The starting design is a 93-residue minibinder, modelled against a MarR family protein from Eubacteriales.

Target sequence: MQQDFISILRYITILSDNTELFFSRSFEKQNLSSSRQIALLKIYENPGLTMSQLGQVTHYQKSAISKIVNELIEKSYITMTIDAQDRRVKHLYPTPKTDQPIASILELRNWWLDQLFEGYSAQERETLYQCLIALARRSSIILEGEKKCETKQS

Starting binder sequence: GFRRGFKDQFNNPEEGEEFEKAFDEFEEKFEKRAKKIKEEDFNLAVALKIHEQVMAEIKKKLKDDPEFKQYVYHPFRPFAVYYAVNYKRLRRR

Every structure and every effect on binding here comes from computer prediction, not from measurement.

The binder's third helix lays Arg77, Pro78, Val81, Val85, Asn86 and Arg89 along the target's Tyr44 and its helical stretch from Pro96 to Asn110. From the second helix, Leu44 and Leu48 reach the same stretch, while a loop near the binder's N-terminus touches the target's Tyr44, Glu45, Asn46, Arg109 and Glu126.

Is a variant with Asn11 to Asp, Leu48 to Ala and Pro75 to His a stronger binder? Asn11 hydrogen-bonds to the target's Asn46, Leu48 rests against its Asp99, and Pro75 has no lasting contact. Yes, it is predicted to be stronger, and it becomes the current lead. The binder shifts: Asp11, Gln9 and Phe10 let go, and Ala48 only grazes Asp99, but His75 and His74 meet the target's Pro47 and Tyr93, respectively. Trading loop contacts for helix contacts may help, though no single change can take the credit.

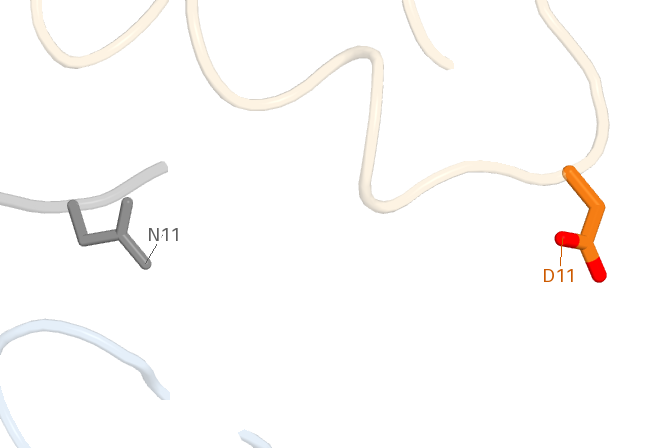
Asn11 to Asp, with the old binder laid onto the new pose, the old side chain gray and the new one orange; target residues, blue in these close-ups, are too distant to appear. These views use one predicted model apiece and draw its polar contacts as dashes; the text goes by what most predictions agree on, which may be fewer bonds.

What comes of Pro78 to Phe, Val85 to Tyr and Asn86 to Ser? Pro78 touches the target's Tyr44, Val85 sits against its Ala103, Leu106 and Glu107, and Asn86 hydrogen-bonds to its Asn110. Predicted binding drops, so the lead stands. Phe78 additionally reaches the target's Glu45 and Ile102, but Tyr85 leaves Ala103 and takes over the bond to Asn110 as Ser86 loses touch. The ring may be a poor substitute for valine's compact fit.

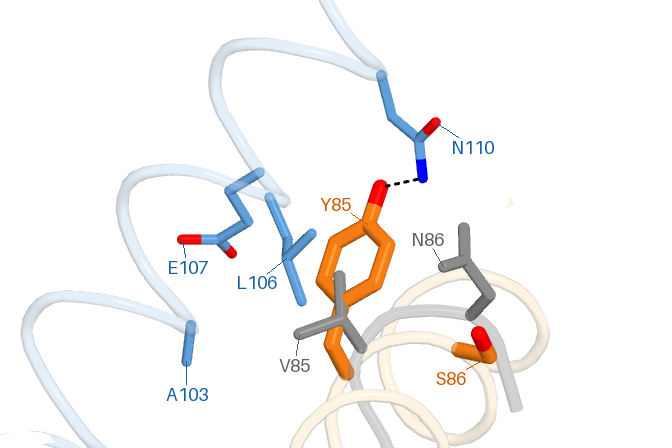
Val85 to Tyr and Asn86 to Ser, with the target's Ala103, Leu106, Glu107 and Asn110.

Do Leu44 to Met, Arg77 to Ala and Pro78 to Ala favor or disfavor binding? Leu44 lies against the target's Gln100 and Ala103, Arg77 forms a salt bridge with its Asp99, and Pro78 meets its Tyr44. They strongly disfavor it in the prediction, which finds no reliable placement for the binder. Losing the charge pair is a plausible cause, but the other changes could contribute.

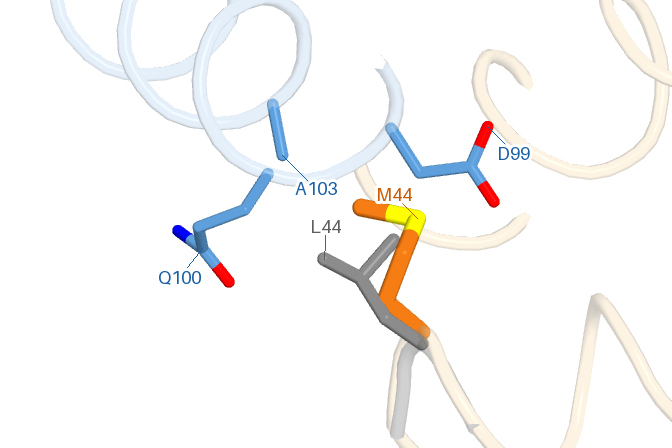
Leu44 to Met, laid onto the lead's pose, with the target's Asp99, Gln100 and Ala103.

Ala48 only brushes the target's Asp99, so is the binder worse after Ala48 to Leu? No, it is expected to bind about the same, and the change is not kept. Leucine regains contact with Asp99 while the binder's Val81 loses it, which may make this an even trade.

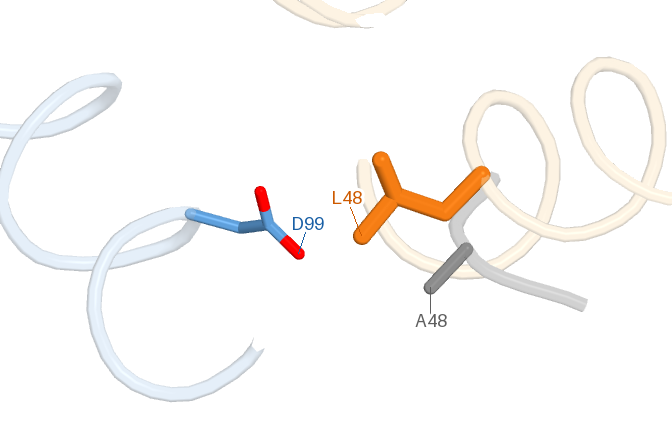
Ala48 to Leu beside the target's Asp99.

How do Gly1 to Trp and Val85 to Ser rate? Gly1 makes no regular contact, while Val85 covers the target's Ala103, Leu106 and Glu107. The pair is most likely harmful to modelled binding and is dropped. Trp1 finds no partner, and Ser85 just skims Ala103 and Glu107. A smaller, polar side chain probably leaves this patch poorly covered.

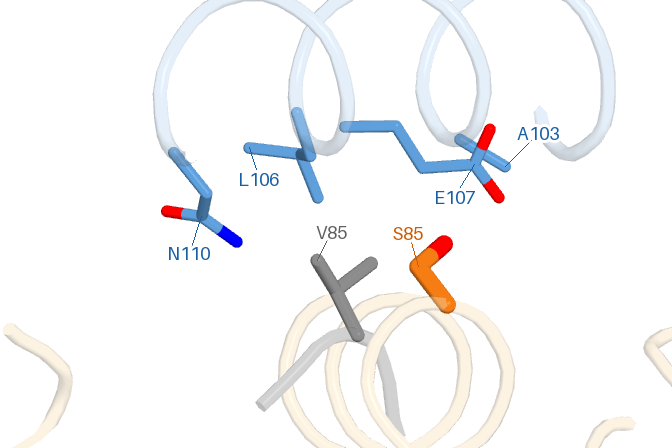
Val85 to Ser, with the target's Ala103, Leu106, Glu107 and Asn110.

Gln70 leans on the target's Tyr93; does Gln70 to Leu gain or lose affinity? Neither: predicted affinity is essentially unchanged, and glutamine stays. Leucine leans on the same tyrosine, suggesting that this contact does not need an amide.

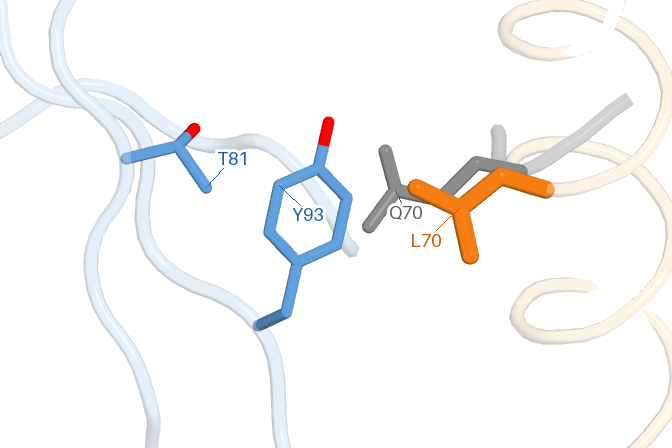
Gln70 to Leu near the target's Thr81 and Tyr93.

Do Phe2 to Leu, Arg77 to Phe and Arg89 to Ser make a stronger binder? Phe2 has no settled partner, while Arg77 and Arg89 form salt bridges with the target's Asp99 and Asp114, respectively. No, the variant is predicted to be far weaker, with no dependable binding position. Removing the positive charges that face those aspartates is the likely problem.

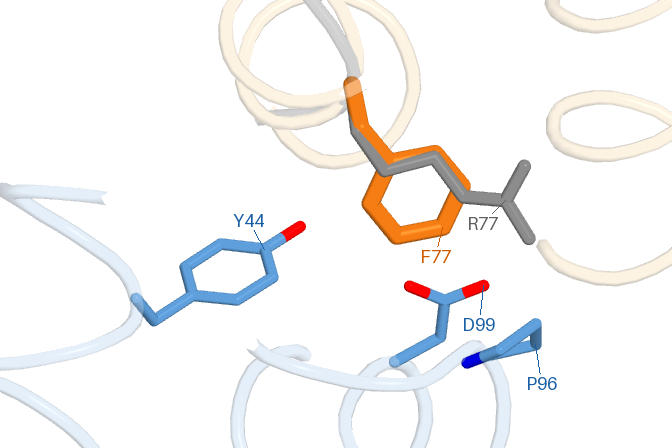
Arg77 to Phe, laid onto the lead's pose, with the target's Tyr44, Pro96 and Asp99.

What happens with Leu44 to Phe, Arg77 to Asn and Val85 to Leu? Leu44 and Val85 flank the target's Ala103, and Arg77 pairs with its Asp99. Computed binding falls sharply, and the model cannot settle on an arrangement. Asparagine is short and uncharged, and the other replacements add bulk around Ala103; either effect could be responsible.

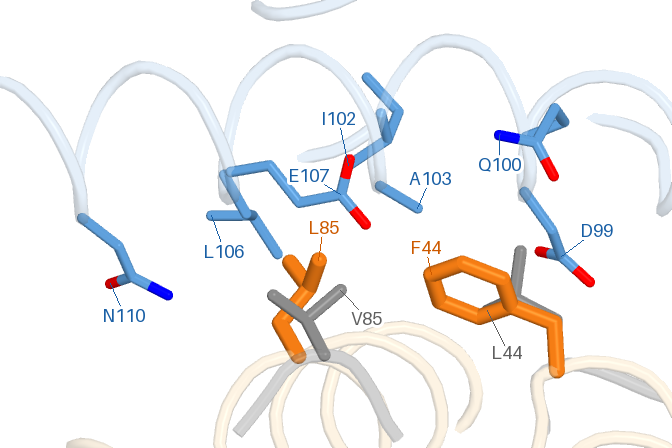
Leu44 to Phe and Val85 to Leu, laid onto the lead's pose, with the target's Asp99, Gln100, Ile102, Ala103, Leu106, Glu107 and Asn110.

Val81 nestles among the target's Tyr44, Asp99 and Ala103; does Val81 to Phe favor binding? It heavily disfavors predicted binding, leaving the complex without a trustworthy geometry. Since this change comes alone, the position clearly matters, probably because the space is too tight for a ring.

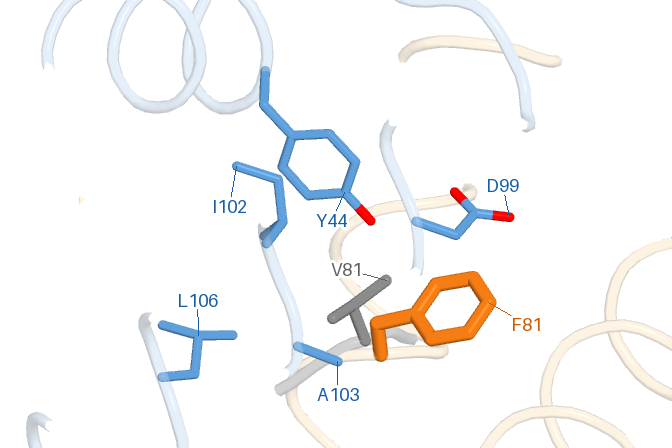
Val81 to Phe among the target's Tyr44, Asp99, Ile102, Ala103 and Leu106.

Is the binder worse than the current lead after Ala48 to Leu and Pro78 to Leu? Ala48 is at the fringe of the target's Asp99, and Pro78 touches its Tyr44. No, it is predicted to bind better, and both changes carry forward. Leu48 reaches Asp99, Leu78 spans the target's Tyr44 and Glu45, and the binder's Tyr71 and His74 pick up the target's Pro47 and Pro94, respectively. Since Leu48 alone made little difference, Leu78 probably drives the gain. It offers more nonpolar surface than proline and generally suits a helix better.

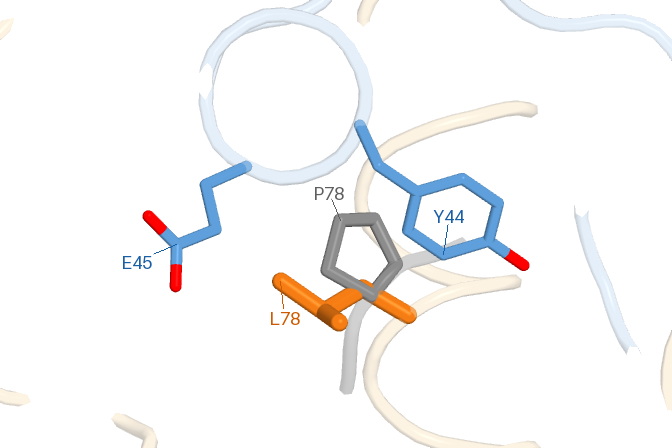
Pro78 to Leu beside the target's Tyr44 and Glu45.

His75 now only skims the target's Glu45 and Pro47, so how does His75 to Lys rate? It is most likely beneficial, by the prediction, and this variant becomes the current lead. Lys75 hydrogen-bonds to the backbone of Glu45. Its long, flexible side chain apparently reaches a partner that histidine does not engage.

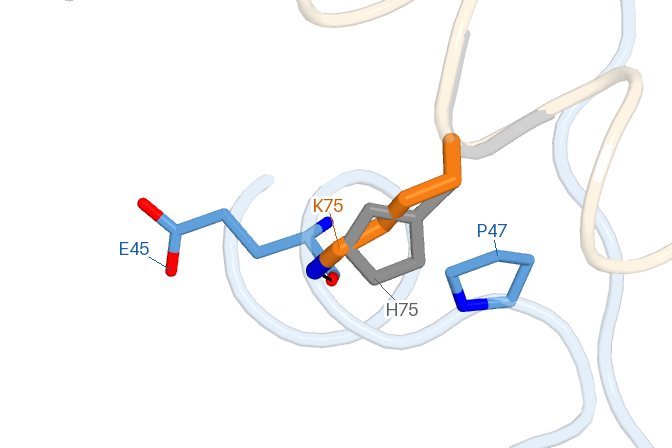
His75 to Lys near the target's Glu45 and Pro47.

Do Leu44 to Phe and His74 to Tyr gain or lose affinity? Leu44 contacts the target's Gln100 and Ala103, and His74 its Pro47 and Pro94. They lose a great deal of predicted affinity and are discarded. Yet Phe44 adds contact with the target's Asp99, and Tyr74 adds a hydrogen bond to the backbone of Pro94. The binder's Val81 does lose the target's Tyr44, hinting that the larger rings disturb the fit, but the contacts do not explain so large a fall.

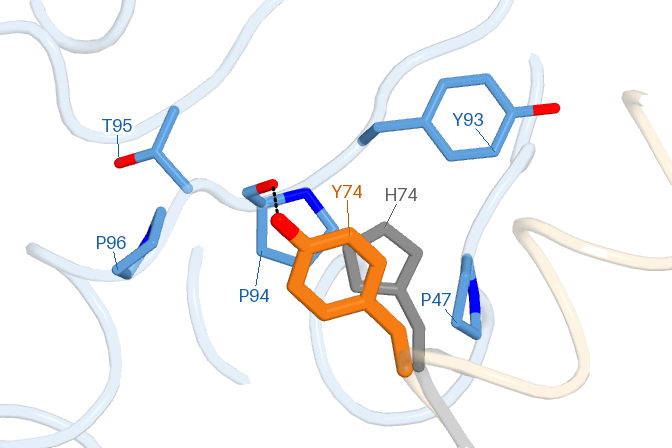
His74 to Tyr, with the target's Pro47, Tyr93, Pro94, Thr95 and Pro96.

Is the binder stronger with Val81 to Ile and Val85 to Pro? Val81 now touches the target's Tyr44, Ile102 and Ala103, and Val85 its Ala103, Leu106 and Glu107. No, it is predicted to be much weaker. Ile81 swaps Ile102 for the target's Asp99, and Pro85 keeps only Glu107. Proline may distort the helix here, and isoleucine may also fit less well.

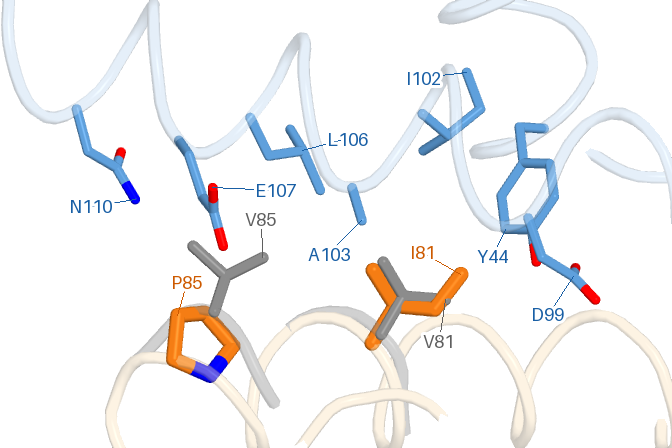
Val81 to Ile and Val85 to Pro, with the target's Tyr44, Asp99, Ile102, Ala103, Leu106, Glu107 and Asn110.

Arg77 lies against the target's Asp99 and forms a salt bridge with it; what is the outcome of Arg77 to Gln? Predicted binding collapses, and the binder has no well-defined position. Glutamine is polar but shorter and neutral, so this lone change suggests that arginine's charge and reach matter. That fits the earlier losses in variants carrying Ala, Phe or Asn here.

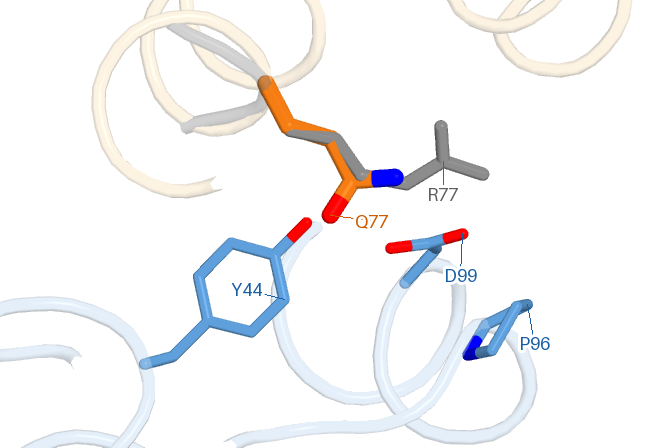
Arg77 to Gln, laid onto the lead's pose, with the target's Tyr44, Pro96 and Asp99.

Do Gln70 to Trp and Val81 to Ile help or hinder? Gln70 rests on the target's Tyr93, and Val81 on its Tyr44, Ile102 and Ala103. They greatly hinder modelled binding and are not kept. Trp70 makes no lasting contact, and Ile81 again misses Ile102. Even one extra carbon may be too much at 81, though isoleucine is never tested alone.

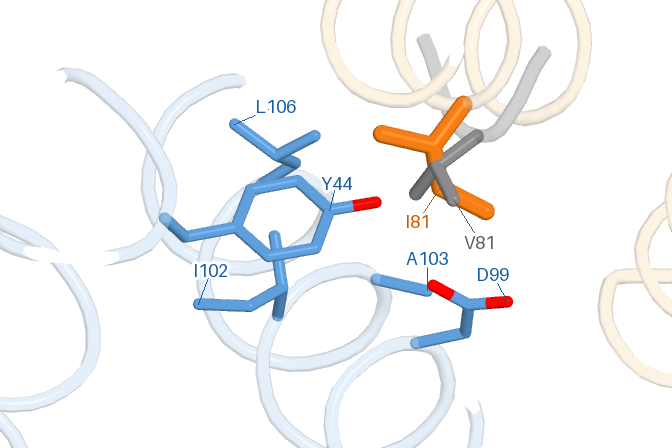
Val81 to Ile among the target's Tyr44, Asp99, Ile102, Ala103 and Leu106.

The best design overall is the His75 to Lys variant, with a confidently modelled interface and far better predicted binding than the start. Its net changes are Asn11 to Asp, Pro75 to Lys and Pro78 to Leu, with leucine restored at 48.

Final binder sequence: GFRRGFKDQFDNPEEGEEFEKAFDEFEEKFEKRAKKIKEEDFNLAVALKIHEQVMAEIKKKLKDDPEFKQYVYHKFRLFAVYYAVNYKRLRRR

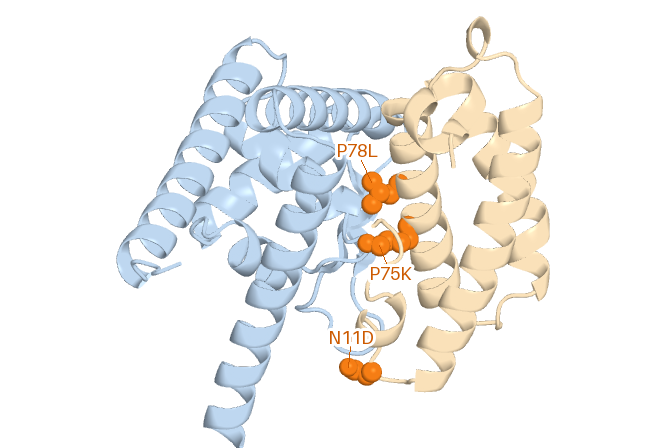
The final complex, with the target pale blue, the binder pale orange and side chains that differ from the start as orange spheres.

For this target, the predictions favor an interface carried by the binder's third helix. The clearest preferences are for arginine at 77, facing the target's Asp99, and compact valine at 81, against its Tyr44, Ile102 and Ala103. Leucine at 78 suits the target's Tyr44 and Glu45, and lysine at 75 reaches the Glu45 backbone. Val85, Leu44, His74 and Asn86 also look worth keeping, though each is changed only alongside other residues. There is more freedom at 48, which accepts alanine or leucine, and at 70, which accepts glutamine or leucine. The predictions argue against a neutral residue at 77 or a ring at 81, and more tentatively against extra bulk at 44 or a bulky, polar or helix-breaking residue at 85.